# Fitting a minibinder to SsgA

How can a small protein cover exposed hydrophobic side chains while accommodating the charges around them? That is the problem posed by this site on the sporulation protein SsgA from Amycolatopsis, where nonpolar helix and loop surfaces lie beside aspartates and arginines. All structures and outcomes here are computed predictions, with no assay behind them.

Target: MSDDADFRTRNDISAGANTYRCTTVLQYWLADGRYFPTEVDLQYNSDDPFAVKCHFDAGTPAEVVWMFSRELLADGLFAPTGEGDVKVRPCPGDPLSVEIILWAPTGHTRYTADAADLTTFLFRTYEIVQPEDEVSYVDFDLELSRLEPR

Starting binder: MVLRADKSNPKTAYLILLFAIGMIEDDLARQIANGEITEEEAEETAEILEKLREILEAVLKDEYSIEIVEYDSDEFSLEAKLSSEGVEVTVRER

Here is the predicted structure of the unmutated complex.
Amino acid sequence: MSDDADFRTRNDISAGANTYRCTTVLQYWLADGRYFPTEVDLQYNSDDPFAVKCHFDAGTPAEVVWMFSRELLADGLFAPTGEGDVKVRPCPGDPLSVEIILWAPTGHTRYTADAADLTTFLFRTYEIVQPEDEVSYVDFDLELSRLEPR
Amino acid sequence: MVLRADKSNPKTAYLILLFAIGMIEDDLARQIANGEITEEEAEETAEILEKLREILEAVLKDEYSIEIVEYDSDEFSLEAKLSSEGVEVTVRER
């Protein structure tokens, strides 16, 4: 038995890749300083090349989806960045951690994440649509060779 | 795959180094989960990750020097170079 066999079959994209998803873990922070691991699904689709989606509690009645710009994520990994209800910044004193604050009418939620995990996700999405191609991209034309810009 | 950022683009340099760290961390996690790595090999990988973190911190401090870090496994090889011109990461999949 190999879990990868069913996974690979389900993840094979037959007509050129236009979607990428992965699972990662965020730390959900309570006001008293405790935190708990939260598994989330990150998704990108070239049909909406400017945005990424983060699915909390995917596949359950409590599922929540947050959507924010891919550029916000990339910028926030490097320096404090905020657009509307989403703020992202490197954790002070720890460049391998990033803070994500989500604002809702009932208050805000604070998460921290592994910066390397988010960056790996970003670079996989760049294989589908490079940042400079976002405004002109037709999702079925993306080629992996464009990730070697020599 | 070759990823480059010159000194004028510290954001891209930072992201390239985070990508290198992430690739190696994912590979290490896979090897541990599959029982494919000894304690000594895991320690060697941890040393490589520490060197990459040092390079990442050097980029954030604009303290460029000449550093080369290499990683090799059954899945890929990776070379990260820091120099006076910036950062370069090369990945070759097997």

The 94-residue binder meets the site mainly through its first helix. Each round mutates the working design, the best binder so far, and is compared with it.

## Round 1: K11L and F19L

Problem: In helix 1, K11 lies against target A74, D75 and F78, forming a salt bridge with D75, while F19 touches target F123. Can leucines replace both?

Solution: Predicted affinity is far lower, and no reliable binding arrangement emerges. Losing the charge pair or the aromatic ring could be responsible.

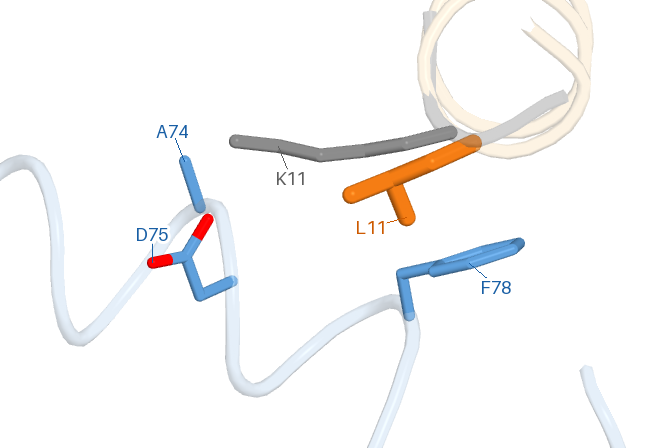
K11L overlaid on the earlier pose near target A74, D75 and F78, with the old side chain gray, the new orange and target residues blue. Only one of the repeated predictions is pictured each time, with dashes for its possible hydrogen bonds; some don't hold up in repeat predictions, and the text doesn't count them.

## Round 2: V59I

Problem: V59, in helix 2, has no lasting target contact. Does an extra methylene matter?

Solution: The variant is superior by the score and becomes the working design. I59 also stays off the target. The binder shifts, losing Y14's hydrogen bond to the target L77 backbone and L60's contact with target P95, so the contacts do not explain the gain.

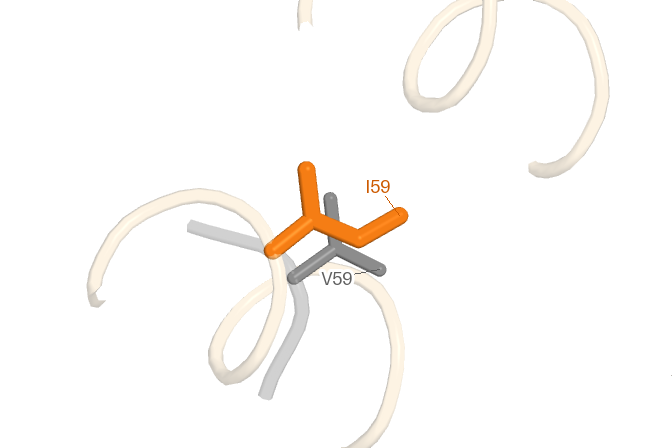
V59I, with no target residue close enough to draw.

## Round 3: L15K and D26Y

Problem: In helix 1, L15 rests on target L77 and F123, and D26 sits near the like-charged target D117. What do lysine and tyrosine bring?

Solution: The pair is far inferior by the score, with no dependable pose. Putting a charge against nonpolar residues is a plausible cause, though D26Y may contribute.

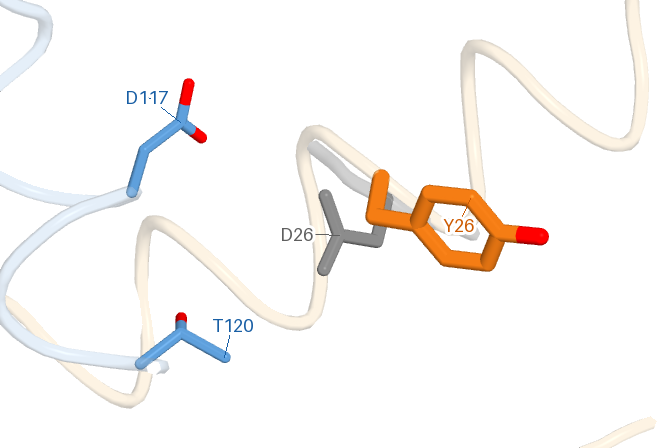
D26Y overlaid on the earlier pose near target D117 and T120.

## Round 4: E25R and T38S

Problem: E25, in helix 1, lies near target D114 and D117, while loop residue T38 makes no steady contact. What follows from reversing the charge and trimming the threonine?

Solution: Predicted affinity rises, and both mutations are kept. The pose shifts and R25 forms a salt bridge with target D114, while S38 stays clear. Relief of charge repulsion probably helps, although neither mutation is tested alone.

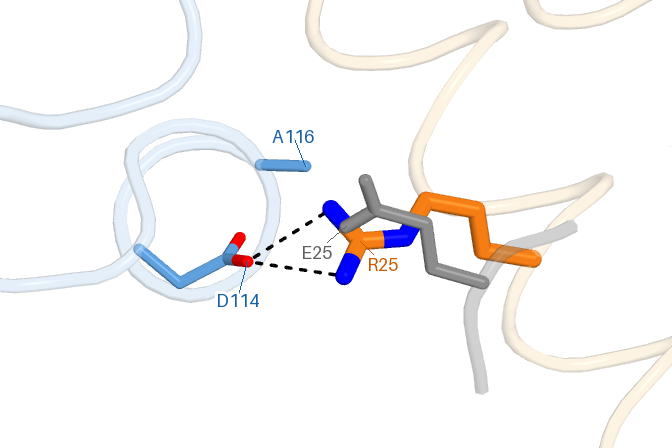
E25R beside target D114 and A116.

## Round 5: Q31M and E93L

Problem: Neither Q31 in helix 1 nor E93 in strand 4 holds onto the target. How do nonpolar replacements fare?

Solution: This pair is superior by the score and joins the working design. Neither new residue engages the target, but binder I16 gains contact with target F123, and F19 with target T120. Y14 loses its hydrogen bond to the target P95 backbone. Any benefit appears indirect.

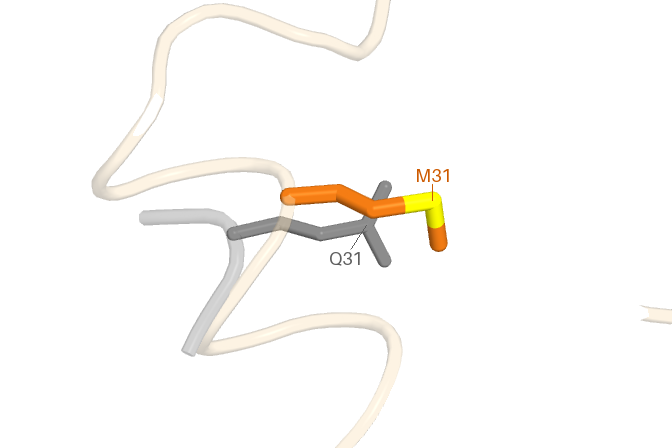
Q31M, with no target residue within drawing range.

## Round 6: L18K and F19L

Problem: Midway along helix 1, L18 touches target L77, A115 and T119, and F19 touches target T120 and F123. Will lysine and leucine suit these places?

Solution: Predicted affinity drops sharply. The binder docks differently, with K18 reaching target D75 and F78, and L19 meeting target T119, L122, F123 and Y126. Despite its new salt bridge to D75, lysine likely fits poorly in leucine's largely nonpolar site.

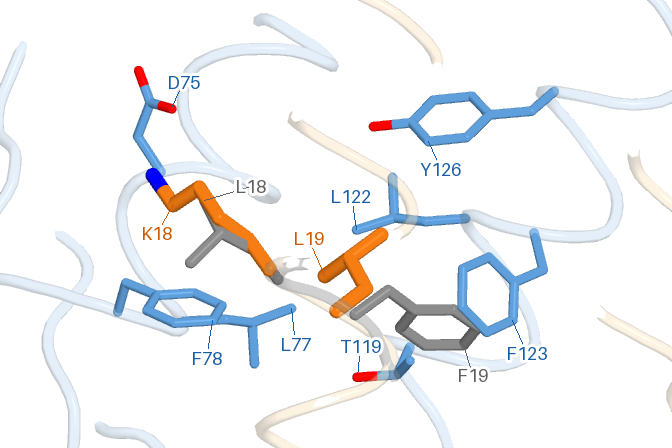
L18K and F19L, with the old binder overlaid on the new pose, near target D75, F78, F123 and Y126.

## Round 7: L18F and A29M

Problem: L18 sits against target L77, A115 and T119, while A29, further along helix 1, only grazes target R8. What happens when both grow?

Solution: By the score, the result is far inferior. F18 exchanges target L77 for P95 and L96, and M29 holds no contact. The binder shifts, losing contacts at I21 and L56 and the salt bridge from D26 to target R10. The ring may be too bulky, though A29M could share responsibility.

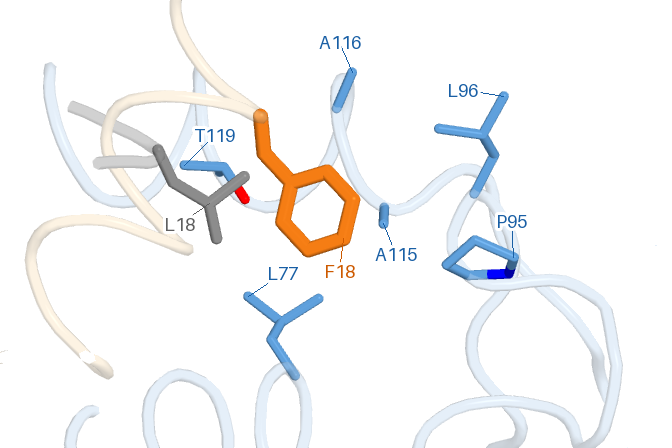
L18F among target L77, P95, L96, A115, A116 and T119.

## Round 8: K11I and I21M

Problem: K11 pairs with target D75 and touches A74 and F78, while I21, also in helix 1, contacts target L96. Can isoleucine and methionine stand in?

Solution: Predicted affinity is much lower. M21 retains target L96, but I11 keeps only target F78. Since both variants lacking K11 fare badly, its salt bridge probably matters, though each carries a second mutation.

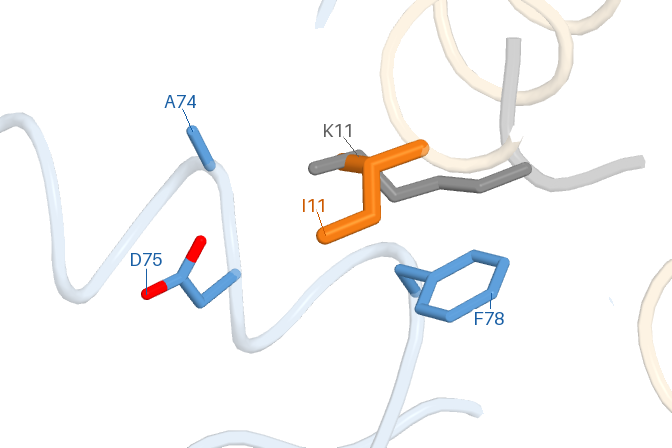
K11I beside target A74, D75 and F78.

## Round 9: I21L

Problem: I21 leans on target L96. Does moving its branch point matter?

Solution: Predicted affinity is essentially unchanged, so the working design stays. L21 still meets target L96, suggesting that either shape serves.

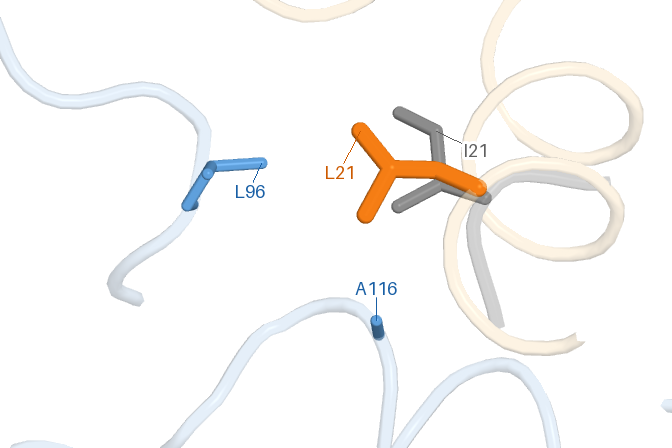
I21L near target L96 and A116.

## Round 10: F19L and R25L

Problem: F19 touches target T120 and F123, and R25 now pairs with both target D114 and D117. What do two leucines do?

Solution: The score barely moves, and neither is kept. In a shifted pose, L19 retains target F123 and L25 finds target F7. The arginine's salt bridges seem dispensable, and tolerance of F19L here points toward K11L and L18K in rounds 1 and 6.

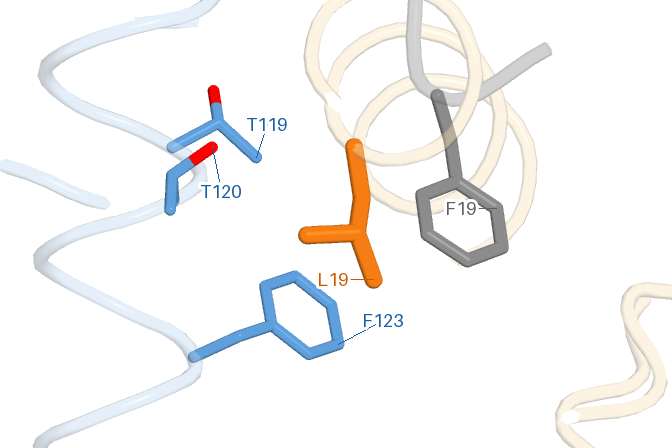
F19L near target T119, T120 and F123.

## Round 11: M1S and L56M

Problem: M1, in strand 1, brushes target E127, and L56, in helix 2, rests on target P95. How do serine and methionine compare?

Solution: The variant ties with the working design by the score and is set aside. S1 has no steady contact, while M56 reaches target P95 and L96, apparently preserving the nonpolar fit. Binder D26 gains a salt bridge to target R8 without evident overall benefit.

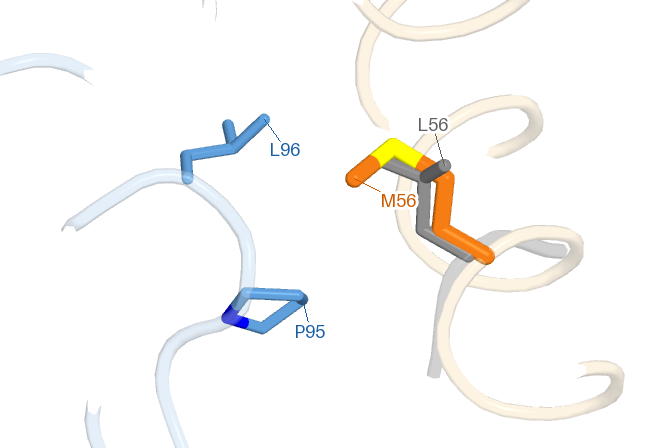
L56M beside target P95 and L96.

## Round 12: L15I and R25Q

Problem: L15 now touches target A74, L77 and F123, and R25 bridges target D114 and D117. Will isoleucine and glutamine serve?

Solution: Predicted affinity falls steeply. I15 loses target L77, Q25 merely skims target L96, and binder P10, K11 and I16 each lose a contact. Because round 10 tolerates losing R25, isoleucine's branching near the backbone is the likelier cause.

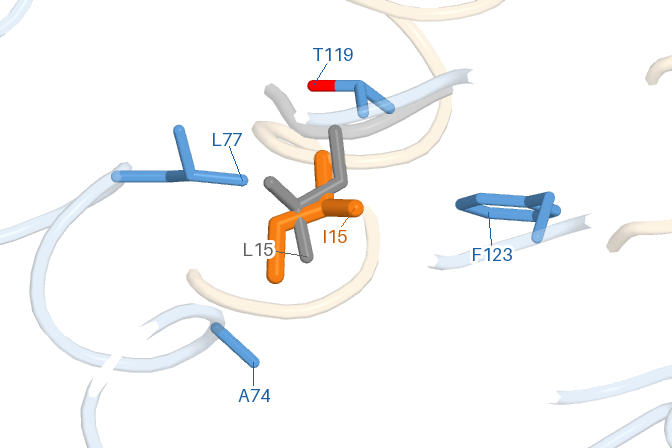
L15I among target A74, L77, T119 and F123.

## Round 13: M1V and F19Y

Problem: M1 just reaches target E127, and F19 lies on target T120 and F123. What do valine and tyrosine change?

Solution: Predicted affinity stays about level, and the working design stands. V1 makes no lasting contact. The pose shifts, but Y19 keeps both partners, suggesting room for its hydroxyl.

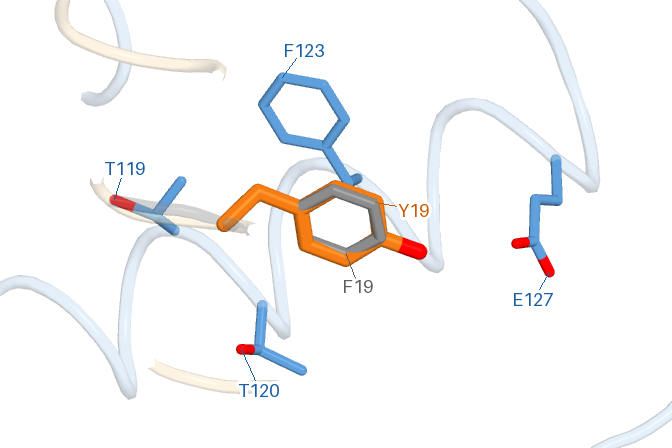
F19Y near target T119, T120, F123 and E127, with the old binder overlaid on the new pose.

## Round 14: L18I

Problem: L18 contacts target L77, A115 and T119. Can its isomer take over?

Solution: The variant is inferior by the score. I18 trades target L77 for A116, the pose shifts, and binder D26 loses its salt bridge to target R10. This single mutation suggests that shape matters here as well as hydrophobicity.

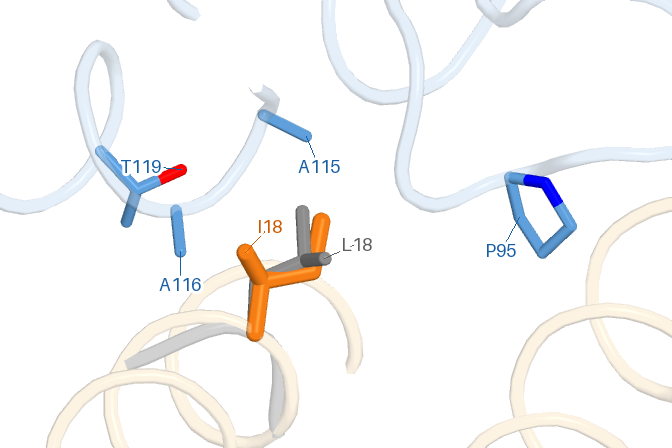
L18I near target P95, A115, A116 and T119, with the old binder overlaid on the new pose.

## Round 15: L56E

Problem: L56 lies against target P95. How does glutamate behave there?

Solution: Predicted affinity is lower. E56 still touches target P95, and binder Y14, E57 and L60 gain contacts with it, but K11, I21 and D26 each lose one elsewhere. A carboxylate likely pays to shed water beside this nonpolar loop.

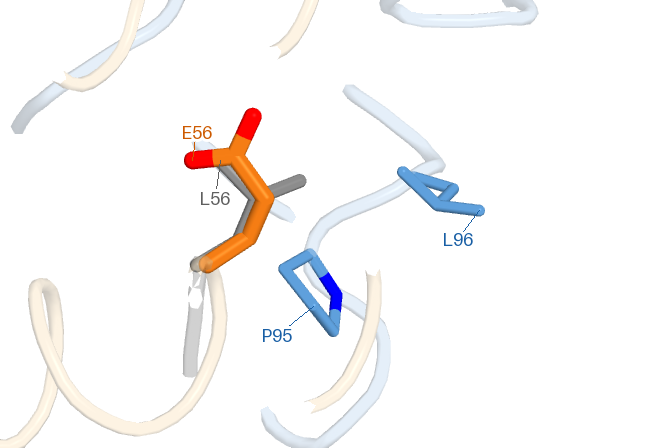
L56E next to target P95 and L96.

## Round 16: P10V and R25F

Problem: P10, in helix 1, touches target F78, and R25 pairs with target D114 and D117. What comes of valine and phenylalanine?

Solution: The designs are comparable by the score, so neither mutation is kept. V10 retains target F78, while F25 has no steady partner. Removing glutamate in round 4 may thus matter more than adding arginine.

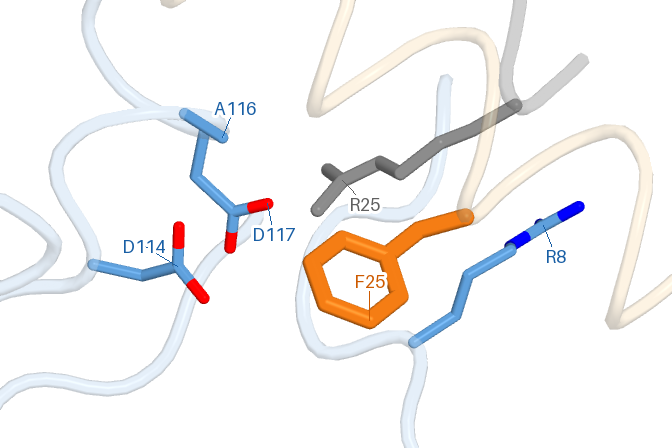
R25F near target R8, D114, A116 and D117.

## The resulting design

The best design comes from round 5 and carries E25R, Q31M, T38S, V59I and E93L. It is far superior to the start by the score, with a confidently predicted interface.

Final binder: MVLRADKSNPKTAYLILLFAIGMIRDDLARMIANGEISEEEAEETAEILEKLREILEAILKDEYSIEIVEYDSDEFSLEAKLSSEGVEVTVRLR

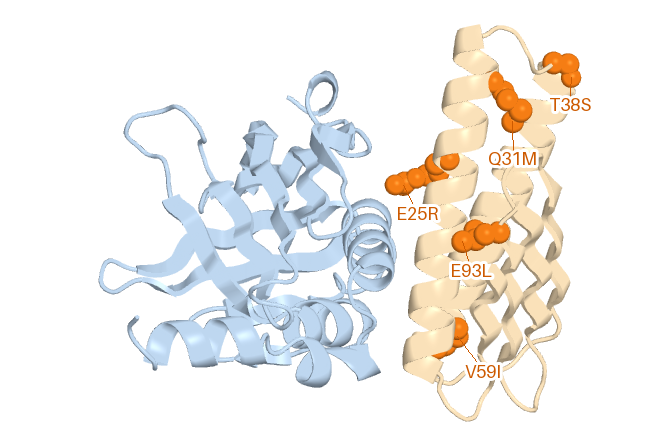
The final complex, with the target pale blue, the binder pale orange and side chains that differ from the start as orange spheres.

## What SsgA wants from a binder

The predictions favor a helix with leucines at binder positions 15 and 18, both reaching target L77, and lysine at 11 pairing with target D75. The evidence is most direct at 18, since 11 and 15 change only alongside other mutations.

Other positions appear more forgiving. Binder position 19 accepts phenylalanine, tyrosine or leucine against target F123, and 21 takes isoleucine or leucine against target L96. Position 56 suits leucine or methionine on target P95, while 10 accepts proline or valine on target F78.

The predictions argue against charges at binder positions 15, 18 and 56, against isoleucine at 15 or 18, and against phenylalanine at 18. At 25, beside target D114 and D117, they favor avoiding a negative charge, with no clear need for a positive one.